Side-chain recognition between a helical minibinder and a DUF1579 domain-containing protein

The starting design is an 87-residue minibinder that lays two helices against its target, a DUF1579 domain-containing protein. No experimental measurements enter this account: every structure and every effect on binding is a computational prediction.

Target sequence: MRNKSLDLLNPYIGKWKTEGLTMLGDIITGTDTYEWVDGGFFLKHQVDLMRGDKTIRSLEITHYDDMEEVFRSQSFDNEGCISISTLKIYDDIILIFADNERFKGNFKTNTIEGTWEQFDGKNWVQWMDIKLTRIYL

Starting design: DEDTEEVLEILRAIMDELEDKVSELLEGQSSEVRNTVKQATNVFIFKLLRLGLLLLDNGVSIDDIEEILEELAEAFLEAVEEFIEEQ

Backbone model:
Amino acid sequence: MRNKSLDLLNPYIGKWKTEGLTMLGDIITGTDTYEWVDGGFFLKHQVDLMRGDKTIRSLEITHYDDMEEVFRSQSFDNEGCISISTLKIYDDIILIFADNERFKGNFKTNTIEGTWEQFDGKNWVQWMDIKLTRIYL
Amino acid sequence: DEDTEEVLEILRAIMDELEDKVSELLEGQSSEVRNTVKQATNVFIFKLLRLGLLLLDNGVSIDDIEEILEELAEAFLEAVEEFIEEQ
């Protein structure tokens, strides 16, 4: 049976223009695209970004973990790395947690804004601010 | 200020070079090794950032800061090579 918590992901569906800035001054540009895998159990998230001159491409699949009551994501990127994270949504607040990275952001109408932090071995350091703006097609 | 901006430019150049060299070292390595090294590299880069700004706040010259950070980045790359050889 499909968990109704997956409906929390519906507002993300579509294509988004992504803009950002890292604390080292690299500009982030590109798109993020979300769509349901047929059946509605898995959210497909395609990342197509640039950080400065570096291409960032990944495919991320998100599902709901019924036992732990959280969203879980697995990401496969253009450097051959596999990443795992959890996602929590509370009203307009979006929280993402991974081993050495975390995100806090807000969903506001047709935008998502937030900040990524990186763990440096001792402290969490603000790394990157991003803003996604929905592209209407 | 201008000194902070100069240290951040040094760090950005070091980060770009480090990421490129790590990518070369990871050619042909398994996903497990790639994930481990990439995570360690990210943690290390932010340790360098913290150290660079700390040195600047304590009056170390920008030339000395650059030399220190570059030496640490080189040492990190040697550690990555040793880790890969052990796999």

The binder's first helix lies beside the target's loop residue Leu24 and a charged patch of strand residues, Asp26, Arg51 and Lys54. The second helix runs from the target's Asp77 to Ile82 segment, past Asn100, to Trp127 and the loop carrying Asp120 and Lys122. Each mutant makes one edit to the binder and is compared with the working design, the best found up to that point.

Mutant 1. Tryptophan goes in place of Phe46, a second-helix residue that rests against the target's Gln118, Asp120, Val125 and Trp127. The edit is expected to hurt, and Phe46 stays. The mutant cannot be placed on the target with confidence, so its contacts are unknown. The larger indole ring may need more room than this site offers.

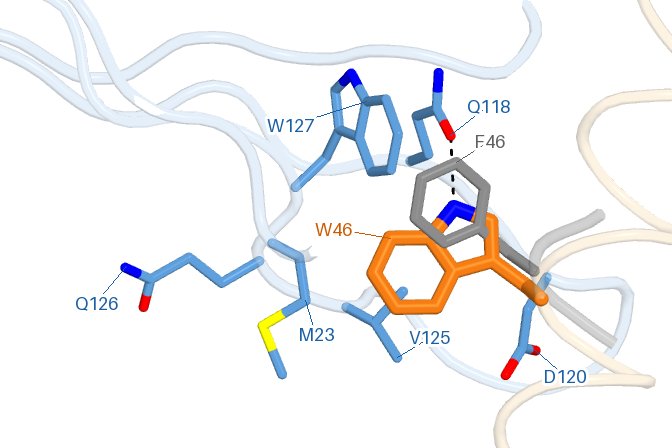
Tryptophan in place of Phe46 near the target's Gln118, Asp120, Val125 and Trp127, with the old side chain gray, the new one orange and target residues blue. Only one of the repeated predictions is pictured each time, with dashes for its possible hydrogen bonds; the text goes by what most predictions agree on, which may be fewer bonds.

Mutant 2. The edit is valine in place of Leu11, which only grazes the target's Leu24 from the first helix. This is expected to help, and the mutant becomes the working design. Although shorter, valine makes a fuller contact with Leu24. Its compact, branched shape probably lets the two nonpolar surfaces settle together.

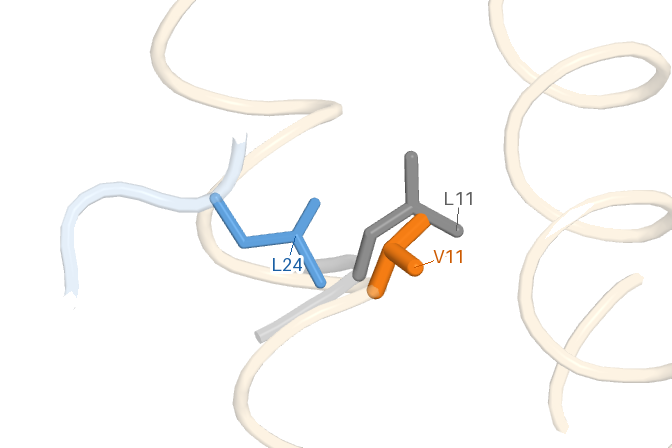
Valine in place of Leu11, beside the target's Leu24.

Mutant 3. Alanine is tried in place of Ser31, which hydrogen-bonds from the second helix to the backbone of the target's Gly80 and touches Ile82. Little change is expected, and serine is retained. Alanine keeps the Ile82 contact but has no hydroxyl for the hydrogen bond, and the binder's Lys38 loses its packing against the target's Glu79. The serine bond seems to contribute little overall.

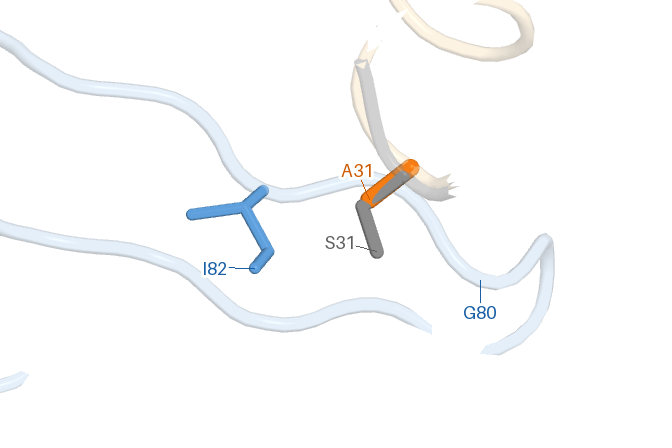
Alanine in place of Ser31, with the target's Gly80 and Ile82.

Mutant 4. Leucine takes the place of Phe46, whose ring meets the target's Gln118, Asp120, Val125 and Trp127. The edit is expected neither to help nor to hurt, and it is set aside. Leucine reaches the same residues except Val125, while the binder's Val43 loses touch with the target's Asn100. An aromatic ring appears unnecessary here.

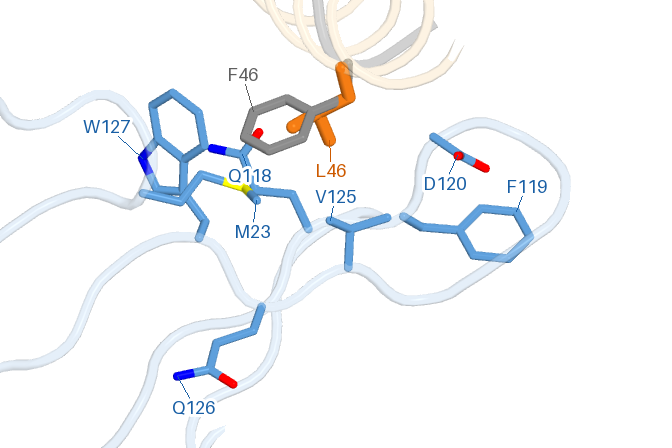
Leucine in place of Phe46, among the target's Gln118, Asp120, Val125 and Trp127.

Mutant 5. Lysine is put in place of Glu19, a first-helix residue that forms salt bridges with the target's Arg51 and Lys54. The reversal of charge is expected to hurt badly, so the glutamate remains. No reliable bound arrangement emerges. The likely cause is that lysine gives up the salt bridges and sets a positive charge against positive neighbours.

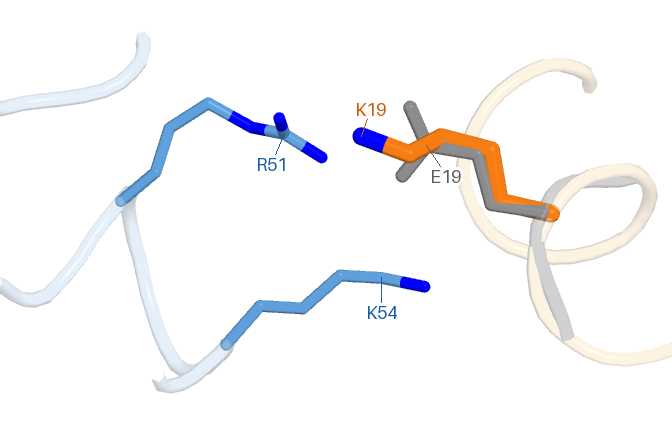
Lysine in place of Glu19, laid onto the earlier design's pose beside the target's Arg51 and Lys54.

Mutant 6. The edit is arginine in place of Met15, which leans on the target's Leu24 from the first helix. It is expected to help and joins Val11 in the working design. Arg15 forms a salt bridge with the target's Asp26 and lies along Arg51 despite their like charges. On the binder, Arg12 gives up its own bridge to Asp26 and gains a hydrogen bond to the target's Leu24 backbone, and Asp16 no longer sits close to the like-charged Asp26. The binder's Lys47 also gains a bond to the target's Asp120 backbone, while Asp20 loses its bridge to the target's Lys54. The benefit plausibly comes from a better arrangement of charges around Asp26.

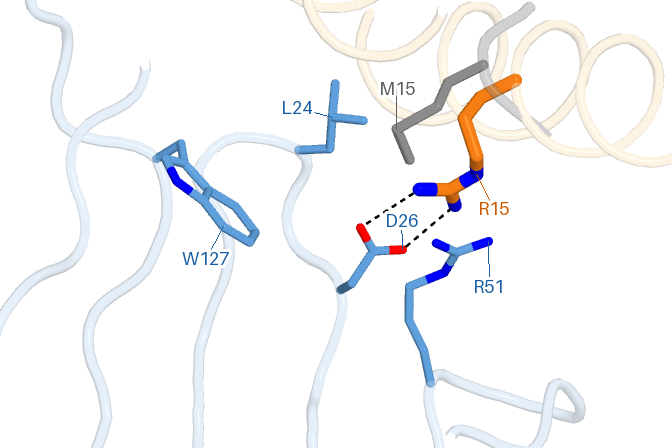
Arginine in place of Met15, with the target's Leu24, Asp26 and Arg51.

Mutant 7. Leucine goes in place of Arg12, which lies against the target's Leu24 and hydrogen-bonds to its backbone. This edit is expected to hurt greatly and is dropped. The position of the bound mutant is too uncertain for contacts to be assigned. Leucine can offer nonpolar contact, but this spot, between an exposed backbone and the acidic Asp26, probably calls for a polar, positively charged tip.

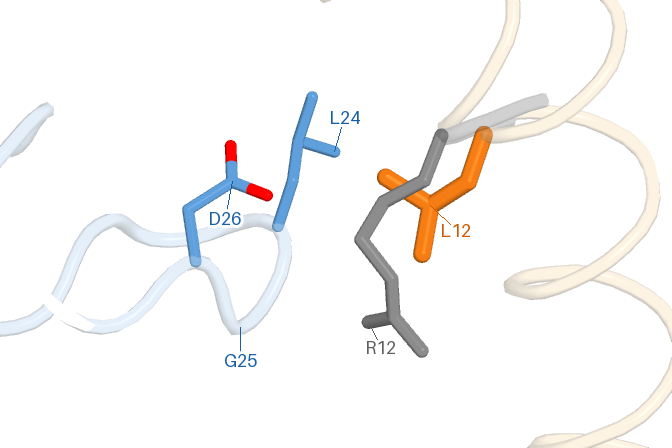
Leucine in place of Arg12, near the target's Leu24, Gly25 and Asp26.

Mutant 8. Alanine is tried in place of Phe46, which in the current working design contacts the target's Trp127. The edit is expected to help greatly and is carried forward with Val11 and Arg15. Ala46 touches both Asp120 and Trp127. Along the same helix, Ile45 now meets the target's Trp127, Arg34 meets its Gly80, and Lys38 forms a salt bridge with its Asp77. The binder gives up contacts from Leu8 to Leu24 and from Leu49 to Met23, as well as the bond from Lys47 to the Asp120 backbone. Removing bulk probably lets the whole helix seat better. That fits the earlier results with tryptophan and leucine, if leucine is still too large to allow the shift.

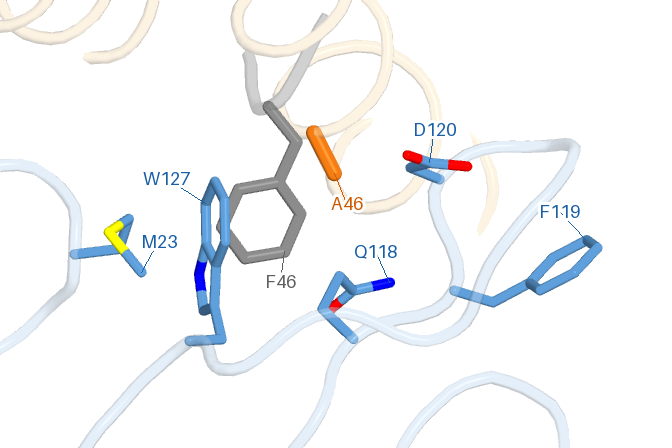
Alanine in place of Phe46, with the target's Gln118, Asp120 and Trp127.

Mutant 9. Lysine takes the place of Arg12, which still touches the target's Leu24 and bonds to its backbone. No real difference is expected, and arginine is kept. Lys12 preserves the side-on contact with Leu24 and trades the hydrogen bond for a salt bridge with the target's Asp26. Taken with the leucine mutant, this suggests that a long, positive side chain matters more than the particular bond it makes.

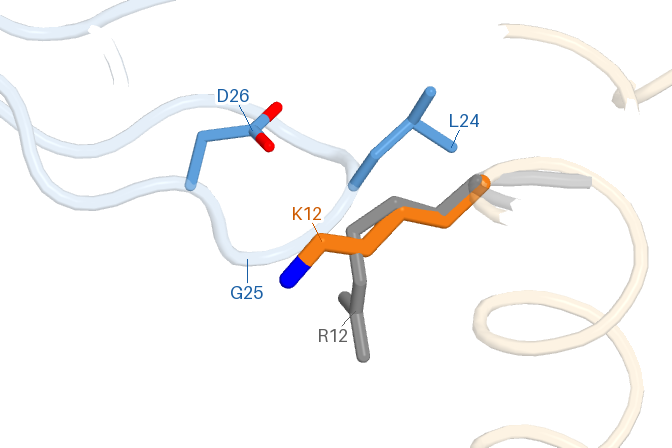
Lysine in place of Arg12, near the target's Leu24, Gly25 and Asp26.

Mutant 10. The edit is glutamine in place of Lys47, a second-helix residue now only just within reach of the target's Asp120. Its expected effect is neutral, and it is not adopted. Gln47 rests against Asp120, while the binder's Arg50 loses contact with the target's Lys122. The charge at position 47 seems dispensable.

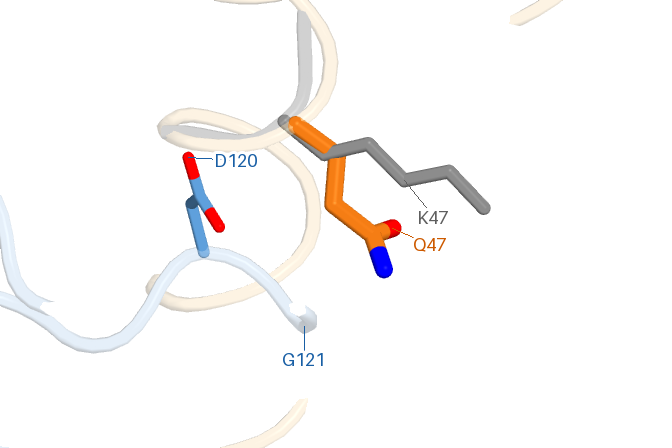
Glutamine in place of Lys47, beside the target's Asp120 and Gly121.

Mutant 11. Methionine is put in place of Arg50, which lies against the target's Asp120 and Lys122 and holds Asp120 by a salt bridge and a backbone hydrogen bond. The mutant is expected to do about as well as the working design, which stands. Met50 makes no polar links but touches the target's Asp120 and Val125. Nonpolar contact may make up for the lost bonds, which could be worth little on a loop open to water.

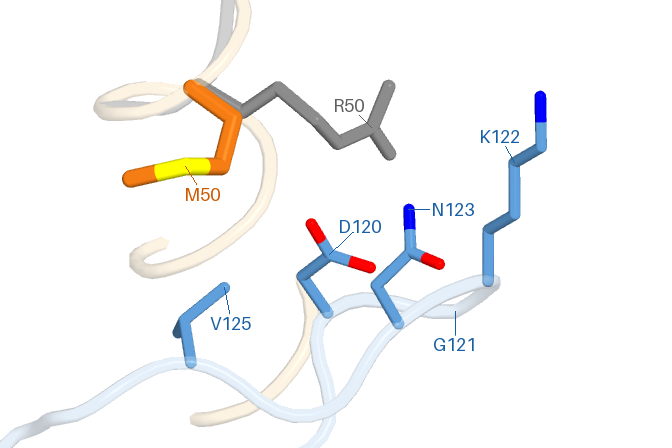
Methionine in place of Arg50, with the target's Asp120, Lys122 and Val125.

Mutant 12. Lysine goes in place of Asn42, which brushes the target's Glu101 and Gln118 from the second helix. This is expected to make little difference, so asparagine stays. Lys42 forms a salt bridge with Glu101, but the binder's Lys38 loses its bridge to the target's Asp77. The gain and the loss may simply cancel.

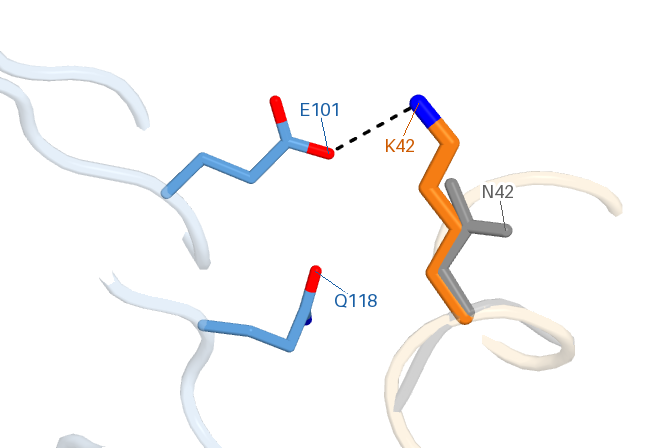
Lysine in place of Asn42, with the target's Glu101 and Gln118.

Mutant 13. Isoleucine is tried in place of Leu8, a first-helix residue in faint contact with the target's Met23 and Leu24. Binding is expected to stay much the same, and the edit is not kept. Ile8 and the binder's Arg15 both come to rest on Leu24, while Arg50 parts from the target's Lys122. Extra contact with a leucine already covered by other binder residues apparently adds little.

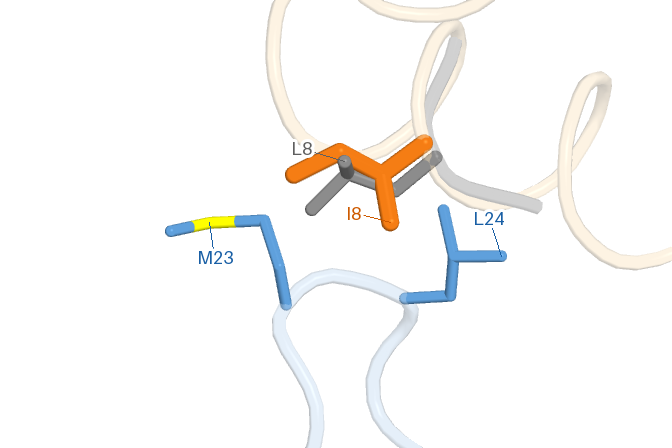
Isoleucine in place of Leu8, near the target's Met23 and Leu24.

Mutant 14. Valine takes the place of Ile45, which sits against the target's Trp127. The edit is expected to leave binding about level, and isoleucine remains. Val45 keeps the contact with the tryptophan, suggesting that either branched side chain covers the ring adequately.

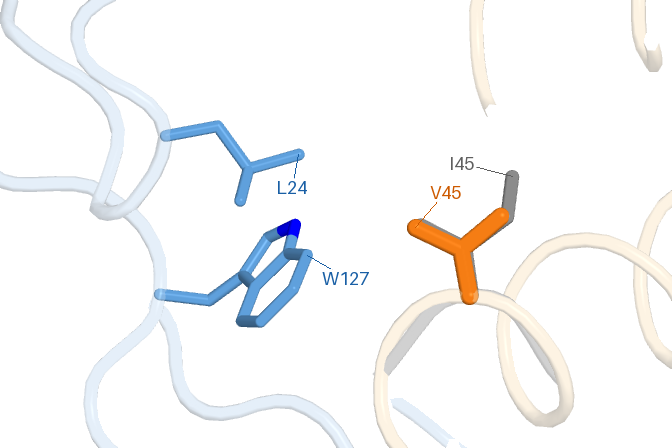
Valine in place of Ile45, with the target's Leu24 and Trp127.

Mutant 15. The edit is glutamate in place of Arg15, which pairs with the target's Asp26 and lies alongside its Arg51. It is expected to hurt and is discarded. Glu15 gains a salt bridge with Arg51 but brings negative charge close to Asp26, and the binder's Asp16 and Glu19 both lose their bridges to Arg51. The new acid seems to compete with its own neighbours for a partner they already hold.

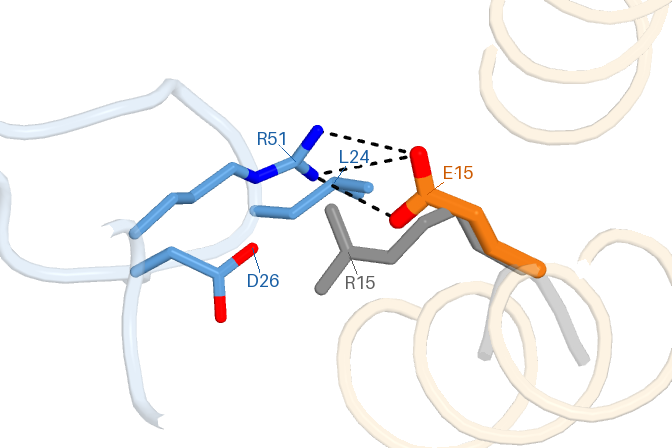
Glutamate in place of Arg15, with the target's Leu24, Asp26 and Arg51.

Mutant 16. Asparagine is put in place of Arg15, the residue spanning the target's Asp26 and Arg51. This is expected to hurt, and arginine stays. Asn15 contacts only the target's Leu24. The binder's Arg12 returns to a salt bridge with Asp26 and loses its bond to the Leu24 backbone, Asp16 loses its bridge to Arg51, and Leu49 leaves Leu24. Since methionine, glutamate and asparagine all trail arginine, the position probably benefits from a positive charge that reaches Asp26.

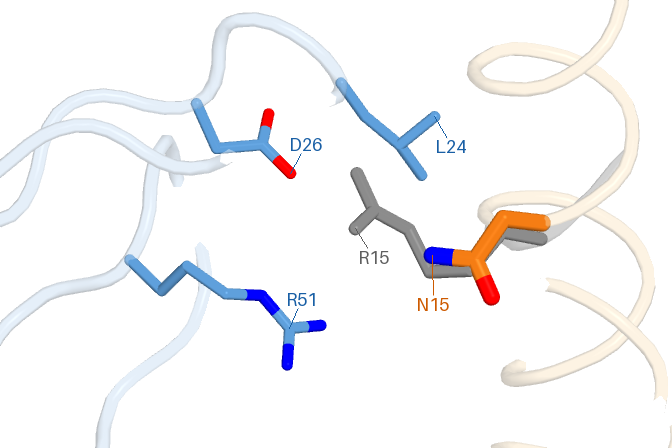
Asparagine in place of Arg15, with the target's Leu24, Asp26 and Arg51.

Mutant 17. Arginine goes in place of Glu19, the salt-bridge partner of the target's Arg51 and Lys54. The edit is expected to hurt severely, and glutamate is retained. Arg19 has lost those bridges and sits close to the like-charged Arg51. The binder's Asp16 also loses its bridge to Arg51, and Arg15 shifts from that residue to the target's Leu24. As with lysine, a positive charge here appears to unsettle the whole charged patch.

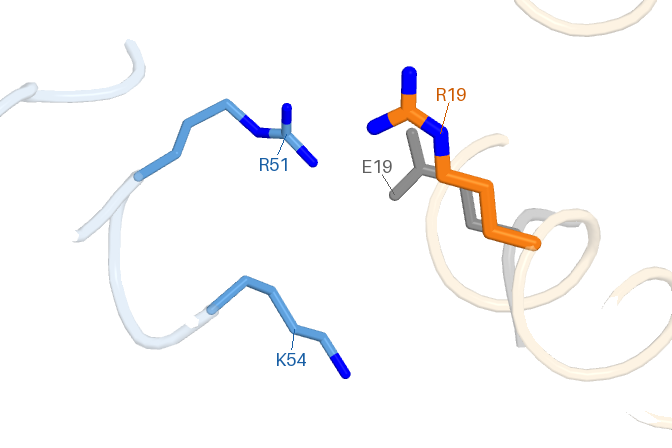
Arginine in place of Glu19, facing the target's Arg51 and Lys54.

The best design overall is mutant 8, with valine in place of Leu11, arginine in place of Met15 and alanine in place of Phe46. It is predicted to bind far better than the starting design, and its interface is modelled with confidence.

Final design: DEDTEEVLEIVRAIRDELEDKVSELLEGQSSEVRNTVKQATNVFIAKLLRLGLLLLDNGVSIDDIEEILEELAEAFLEAVEEFIEEQ

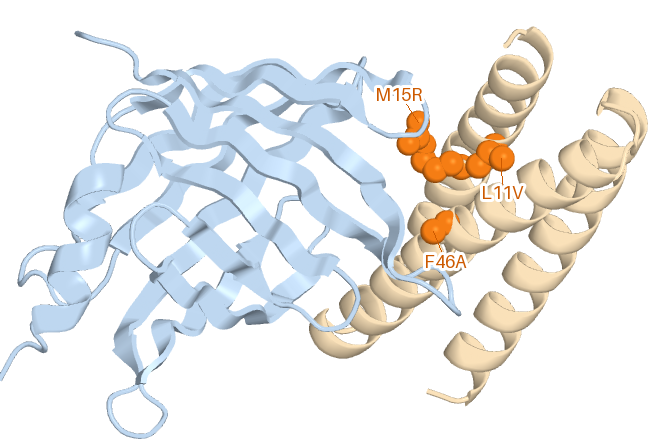
The whole final complex, with the target pale blue, the binder pale orange and the side chains that differ from the start as orange spheres.

On the binder's first helix, the predictions favor charges that match the target closely: arginine or lysine at position 12 beside Leu24, arginine at 15 to reach Asp26, and glutamate at 19 facing Arg51 and Lys54. At position 11 they prefer a compact valine against the target's Leu24.

On the second helix they favor a small side chain, alanine, at position 46, with isoleucine or valine at 45 against the target's Trp127. The binder's Arg34, Lys38, Gln39, Val43 and Leu49 also contact the target in the final model, though no mutant tests them. Positions 8, 31, 42, 47 and 50 tolerate the substitutions tried, and a new contact there brings no clear predicted gain. The choices to avoid, by these predictions, are a positive charge at 19, a nonpolar residue such as leucine at 12, an acidic or short neutral residue at 15, and bulk at 46.